The target was a phage protein.

Target sequence: MAYIKFGNYEPERETITTDLLDGTDMQHLYLFANGYGASVVQNRHSYGHNDGLYELMVLKDAVPCYDTPITNDVIGYLTADEVTEYLKQIEKLPDLQKEKITWNKSE

Starting minibinder sequence: SRRERERDTPEDRRRRELRKRQKEALRELMGSPDPRDKERARSIFAEKQSPGFAWSSAPAPVLQEILERLEAAVAEARARQ

Backbone model:
């Protein structure tokens, strides 16, 4: 479904804008069941864009979150594989309070 | 390069300071007992979740604008309590 792929992750929203002079801008918005997510961008203002690299911001409850073991700020200069690895880490962050103590993950 | 922190120039220190203040405002809004405070914070950032925005290189005036909107929301939340 997504035009741009980071591993097997499907974004909640994919936005792609192409300008003849400025090239392609993209954003993926990810929202995971643990309440965390990510905003992944590549545009002429993002870190590493001239080298085809991505920038990621961790979200919690859909706003920037600077309080995880993953990072305390925005992360730039990411390859697609590095984005995928961060998405895995974000999805595994504990959602200790409400969450979803999945009454069984049974599998 | 620094994936979490870019450089230690005066401009980067200013941006980090603005993001730190945003973090404090967000903590207050997202911890509020009034769900409208969470929604206000989400709305402010929804405008920035776009292909044209980059947190790493956003100009300080843009980060300042976000901060002012967040601080106004905090002030409104405090006035209701």
């Amino acid at each position: 479904m997504a035009y741009i792929k980071f591993g097997n992750y499907e974004p909640e929203r994919e936005t792609i804008t192409t300008d003849l002079l400025d090239g392609t801008d993209m954003q993926h918005l990810y929202l995971f069941a643990n309440g965390y997510g990510a905003s992944v961008v590549q545009n002429r203002h993002s870190y590493g864009h001239n080298d085809g690299l991505y920038e990621l911001m961790v979200l919690k409850d859909a706003v920037p979150c600077y309080d995880t073991p993953i990072t305390n700020d925005v992360i730039g200069y990411l390859t697609a594989d590095e984005v995928t690895e961060y998405l895995k880490q974000i999805e595994k962050l504990p959602d200790l309070q409400k969450e979803k103590i999945t009454w069984n993950k049974s599998e | 390069s620094r994936r979490e922190r870019e450089r230690d120039t005066p401009e980067d220190r200013r941006r980090r300071e603005l993001r730190k203040r945003q973090k404090e405002a967000l903590r207050e809004l997202m911890g509020s007992p009034d769900p409208r405070d969470k929604e206000r914070a989400r709305s402010i950032f929804a405008e920035k979740q776009s292909p044209g925005f980059a947190w790493s290189s956003a100009p300080a005036p843009v980060l300042q604008e976000i901060l002012e909107r967040l601080e106004a929301a905090v002030a409104e939340a405090r006035a209701r309590q």

All structures and binding effects described here were computed, and none was measured in an experiment.

The first trial made the swap S56F in the binder's loop, and it was predicted to be tolerated, with no clear gain or loss. The serine had hydrogen bonded to target Y47 and E55 and rested against Y47 and V74. Phenylalanine gave up those bonds and lay against target S39, M57, P64 and V74. The binder shifted, and its W55 lost contact with M57 and P64, so the new ring may simply have taken over its neighbour's job. The starting design remained the parent, the best design so far.

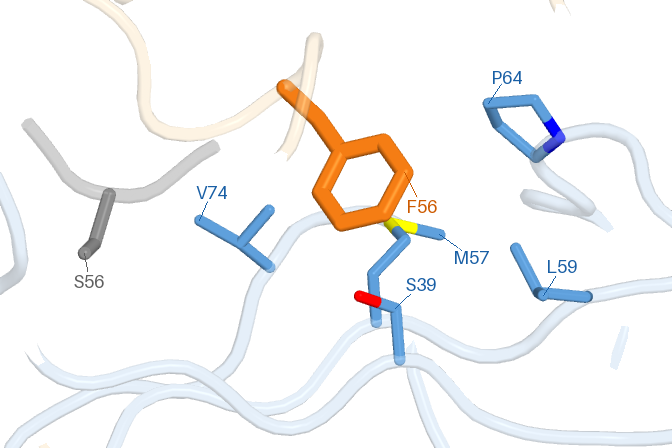
S56F near target S39, M57, L59, P64 and V74, with the old binder laid onto the new pose, the old side chain gray, the new one orange and target residues blue. The close-ups each come from a single predicted structure, whose polar contacts are dashed; some don't hold up in repeat predictions, and the text doesn't count them.

R27H, in the binder's second helix, was predicted to be harmless but no improvement. Arginine had formed a salt bridge with target D67, whereas the shorter, mostly uncharged histidine hardly reached it. The pose moved, bringing binder S56 against target M57 and binder S57 against target S46. The bridge appeared dispensable, and the parent stayed as it was.

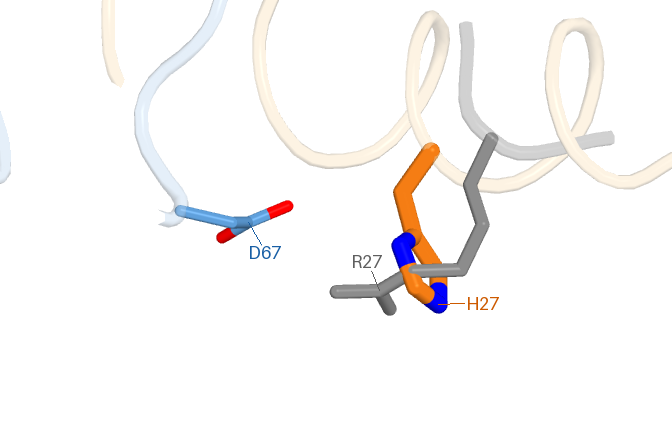
R27H beside target D67.

In the first helix, R3Y was expected to leave affinity about the same. The arginine had made backbone hydrogen bonds with target G76 and Y77 and a salt bridge with E82. Tyrosine replaced these with packing against Y77. Either the exchange was even or this position mattered little, and the swap was not kept.

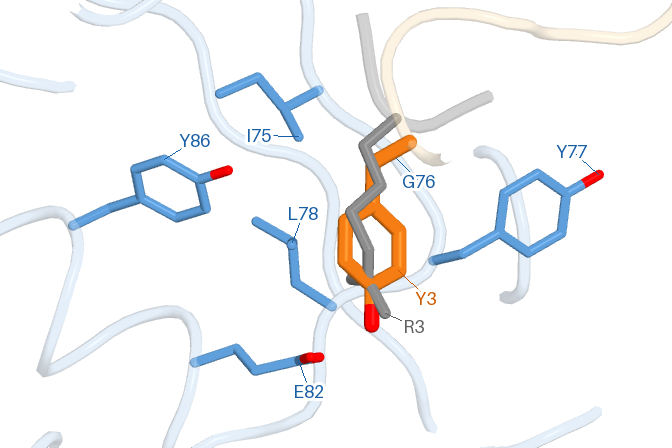
R3Y with target residues including G76, Y77 and E82.

The swap R19K, in the second helix, was expected to reduce affinity and was dropped. Both side chains formed a salt bridge with target D73, so the contacts did not explain the difference. Arginine's flat guanidinium group offers more hydrogen bonding options than lysine's amine, which may have suited this site better.

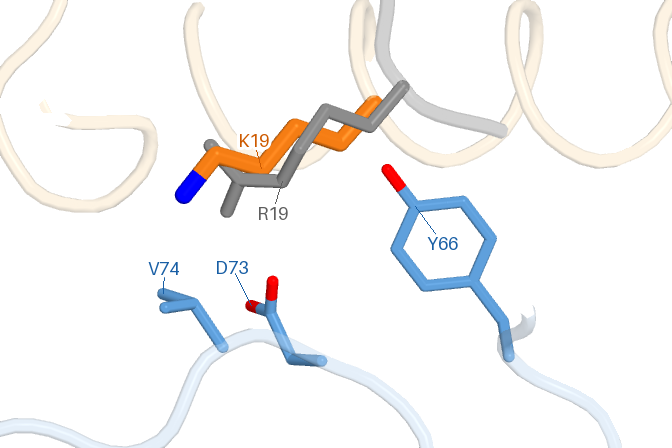
R19K among target Y66, D73 and V74.

R3V was predicted to be tolerated, without displacing the parent. Valine lost the arginine's links to target G76, Y77 and E82 and found no lasting contact of its own. The adjacent binder residue, R2, picked up a salt bridge with E82, which may have covered part of the loss.

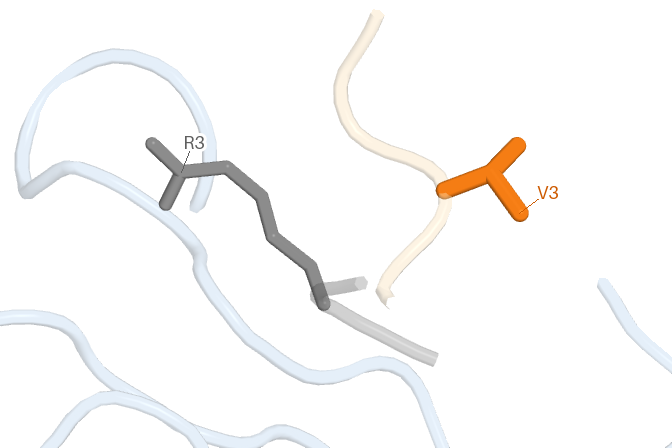
R3V with the old binder laid onto the new pose and no target residue near enough to draw.

Little change in affinity was expected from R27K, and it was set aside. Lysine preserved the positive charge but only grazed target D67, losing the salt bridge, while binder R7 came to rest on target Y47. Together with the histidine result, this suggested that the binder did not depend on a bridge from position 27.

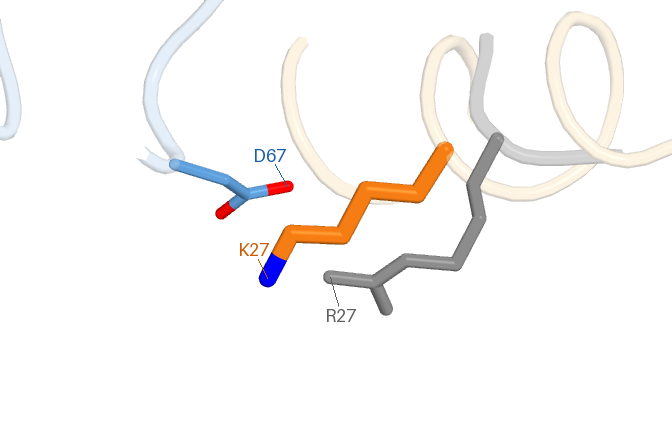
R27K next to target D67.

Placing tryptophan in the second helix, R19W, was predicted to be harmful. The salt bridge to target D73 disappeared, and the bulky ring made only glancing contact with target Y66. The binder changed position and its K23 gained a hydrogen bond to the backbone of target N72, apparently too little to make up for the arginine. The parent kept R19.

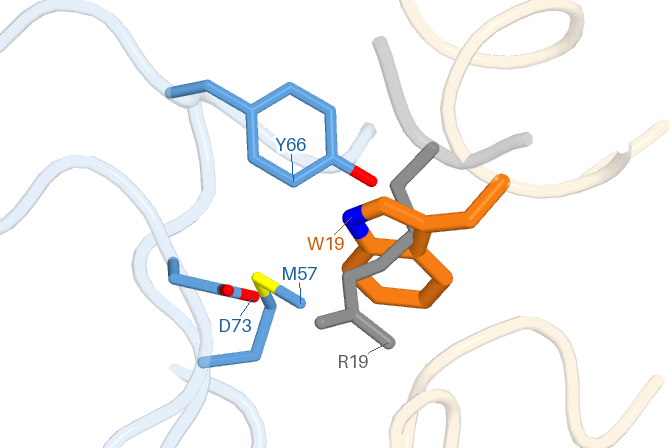
R19W with target M57, Y66 and D73.

Q22K, about one turn further along that helix, was predicted to be severely damaging and was discarded. The glutamine had only brushed target Y66, yet with lysine the binder could no longer be placed on the target with confidence. So faint a contact did not explain so large an effect. Extra positive charge near binder R19 and K23 was one possible cause, but the uncertain structure could not confirm it.

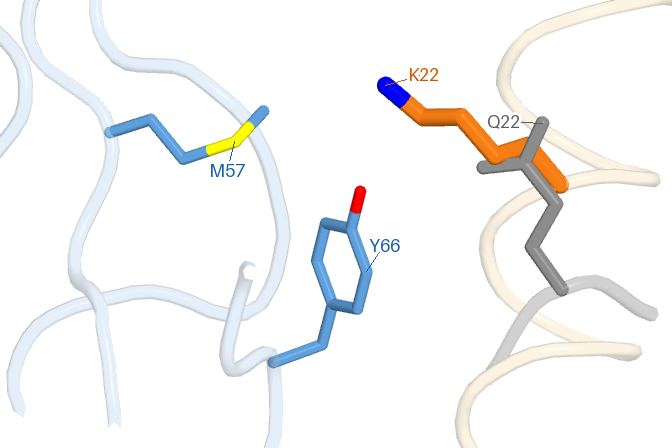
Q22K near target M57 and Y66.

The next trial, R3I, was predicted to be harmless, and the parent again went unchanged. Isoleucine had no stable contact in place of the arginine's bonds to target G76, Y77 and E82, while binder Q49 settled against target L29. With tyrosine, valine and isoleucine all doing about as well as arginine, position 3 appeared to contribute little despite its original polar bonds.

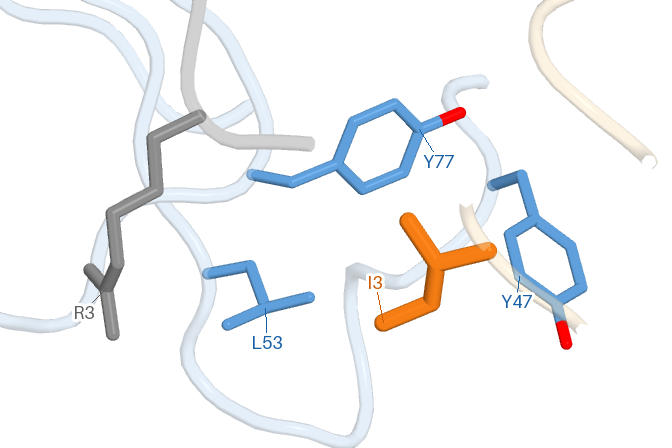
R3I with target Y47, L53 and Y77, the old binder laid onto the new pose.

K23G, in the second helix, was expected to enhance affinity. Lysine had lain against target Y66 and formed a salt bridge with D67, whereas glycine, having no side chain, scarcely met Y66. Elsewhere on the helix, binder R15 gained a hydrogen bond to target Y47 and binder R19 gained packing against target V74. Removing a long side chain may have let the helix seat better, outweighing both the lost bridge and glycine's usual cost to helix stability. This design became the parent.

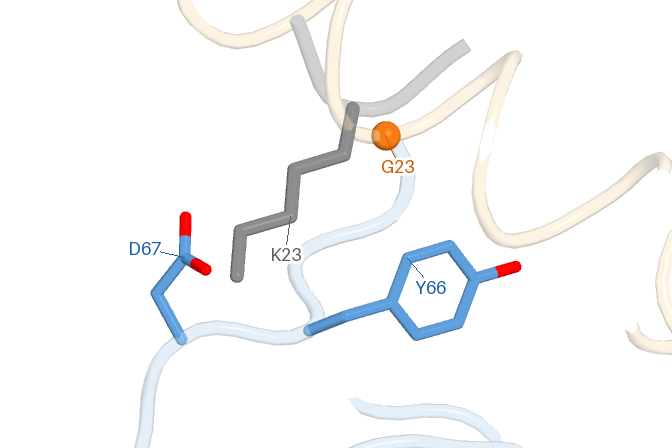
K23G beside target Y66 and D67.

On the new parent, R19L was expected to reduce affinity sharply. Arginine had both paired with target D73 and packed against Y66 and V74, and leucine held on to Y66 alone. Binder D12 and R15 also lost their hydrogen bonds to target Y47. New loop contacts with target N43, H45 and A62 evidently did not compensate, and the swap was rejected. Since lysine, tryptophan and leucine all fell short, the site seemed to need arginine's combination of charge, reach and shape.

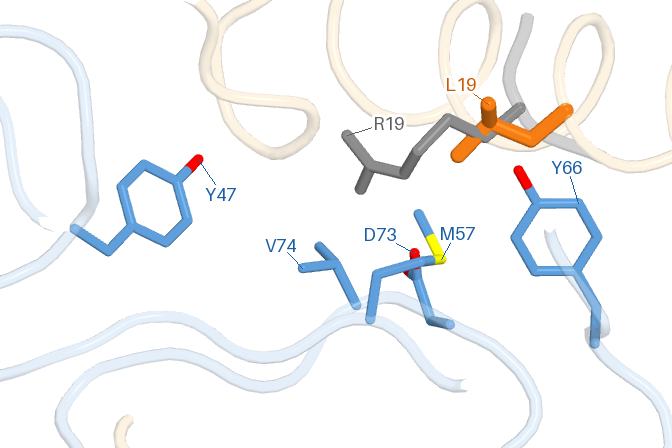
R19L among target Y47, M57, Y66, D73 and V74.

In the third helix, R42L was predicted to be damaging and was not carried forward. The arginine had donated a hydrogen bond to the backbone of target D61 while leaning on V63. Leucine touched target A62 and V63 but could not supply that bond. The pose shifted, the loop contacts rearranged, and binder R19 came away from target V74, suggesting that the hydrogen bond had helped hold the binder in register.

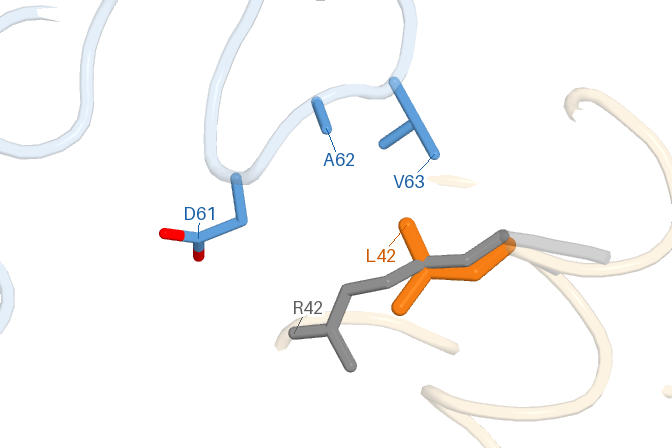
R42L against target D61, A62 and V63.

F45V, also in the third helix, was predicted to be tolerated but brought no advantage, so F45 stayed. The smaller valine covered the same target residues as phenylalanine, V63 and P64. In the loop, binder A54 moved from target V41 to H45 and S46, and binder W55 lost its contact with target P64. This nonpolar patch seemed able to accept a hydrophobic partner without an aromatic ring.

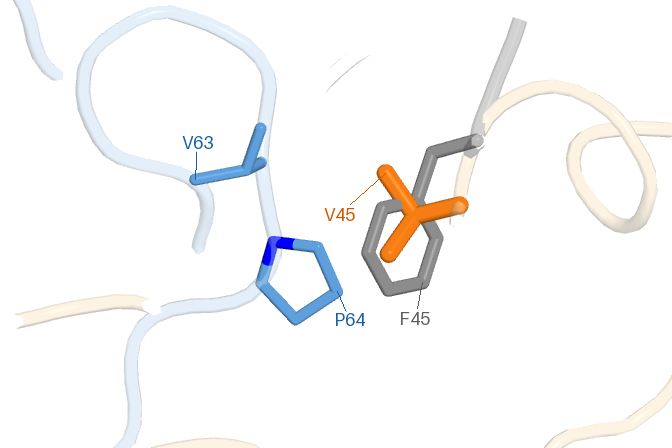
F45V facing target V63 and P64.

The loop swap Q49L was expected to make no real difference to affinity and was not adopted. In the parent, glutamine lay against target L29, but leucine made no consistent contact. Binder M30 gained packing with target D61, while binder R15 lost its hydrogen bond to target Y47. Placing a greasier side chain near a target leucine had not been enough to bring the two together.

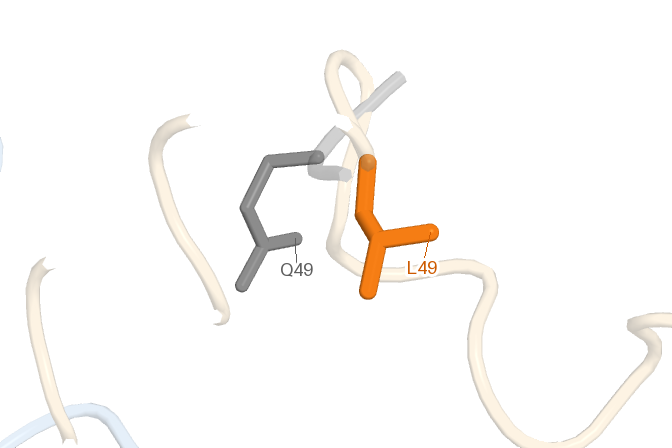
Q49L with the old binder laid onto the new pose and no target residue within drawing range.

Further along the loop, S57A was predicted to be advantageous. Serine had hydrogen bonded to target N43 and nestled against H45 and S46. Alanine kept that packing and bonded to N43 through its backbone, so the hydroxyl appeared unnecessary. Binder P59 also reached target H45, and binder R15 traded its bond to target Y47 for one to the H45 backbone. A closer fit around H45 may have accounted for the gain. S57A joined K23G in the parent.

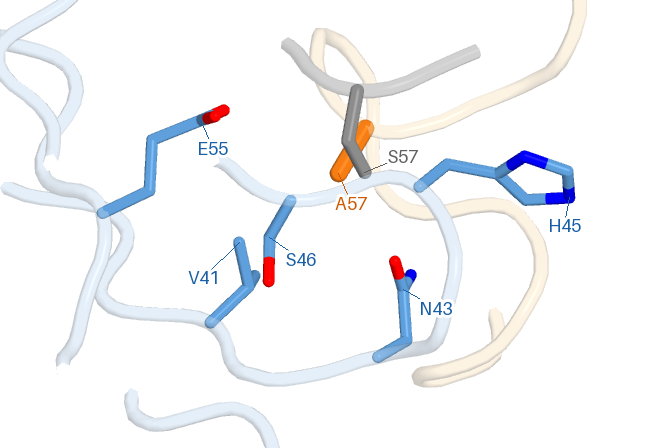
S57A with target V41, N43, H45, S46 and E55.

R2A, at the start of the first helix, was predicted to be harmless, with no benefit over the parent. Neither arginine nor alanine engaged the target in a sustained way, although binder E6 gained contact with target Y47. The result fitted a position outside the working interface, and R2 was retained.

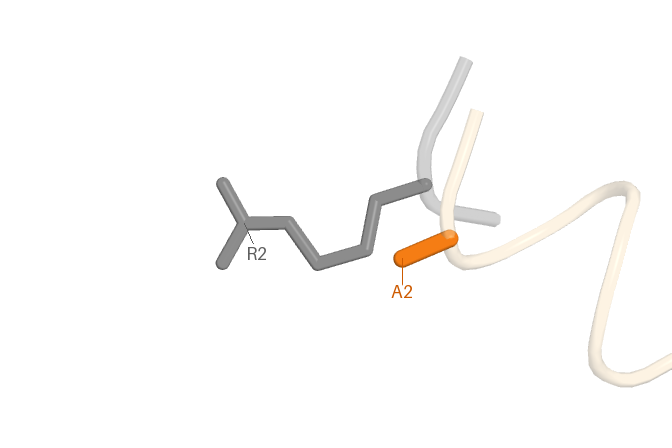
R2A, with no target residue close enough to be shown.

G23R was expected to reduce affinity, and glycine was kept. Where glycine had only skimmed target Y66, arginine packed against it and formed a salt bridge with D67, much as the original lysine had. Meanwhile, binder W55 lost contact with target S39. Both long, positive residues thus fared worse than glycine, suggesting that their attractive local contacts came at a cost to the wider fit.

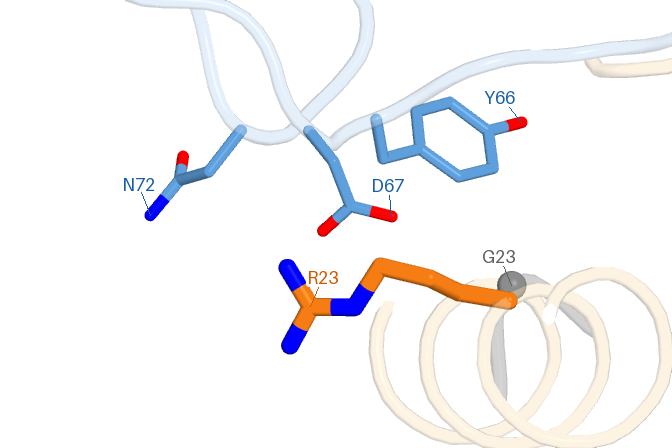
G23R near target Y66, D67 and N72.

The best design overall carried K23G+S57A. It was predicted to bind far better than the starting design, and its interface was modelled with confidence.

Final sequence: SRRERERDTPEDRRRRELRKRQGEALRELMGSPDPRDKERARSIFAEKQSPGFAWSAAPAPVLQEILERLEAAVAEARARQ

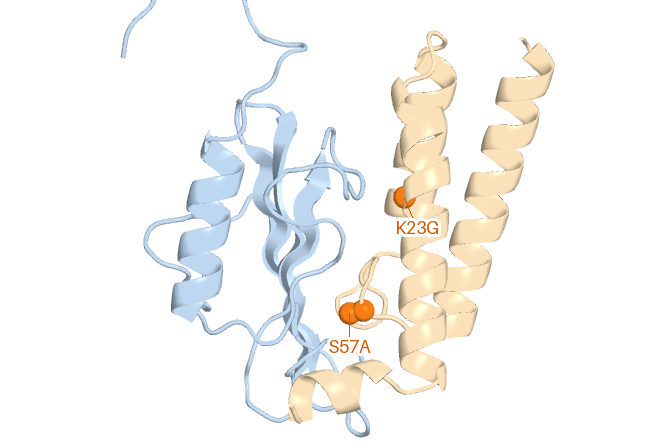
The whole final complex, with the target pale blue, the binder pale orange and the changes from K23G+S57A marked as orange spheres.

Against this target, the predictions favored two arginine anchors on the binder. R19 paired with target D73 while packing against Y66 and V74, and even lysine was an inferior substitute. R42 bonded to the backbone of target D61, a role that leucine could not fill. Nonpolar binder residues L26, M30 and F45 covered the patch formed by target V63 and P64, with valine also acceptable at position 45. In the loop, binder W55 lay against target L29, S39, M57, L59 and P64, and binder P51 against target T15, D25 and M26. L26, M30, P51 and W55 were never swapped, so the case for them rested on modelled contacts alone.

The predictions also favored small residues at two binder positions: glycine at 23, facing target Y66, and alanine at 57, beside target N43, H45 and S46. Binder positions 2, 3, 27, 49 and 56 accepted the swaps tried without improving. The changes to avoid were replacing R19, putting leucine at 42 or lysine at 22, and reaching for target D67 with a long, positive side chain at 23.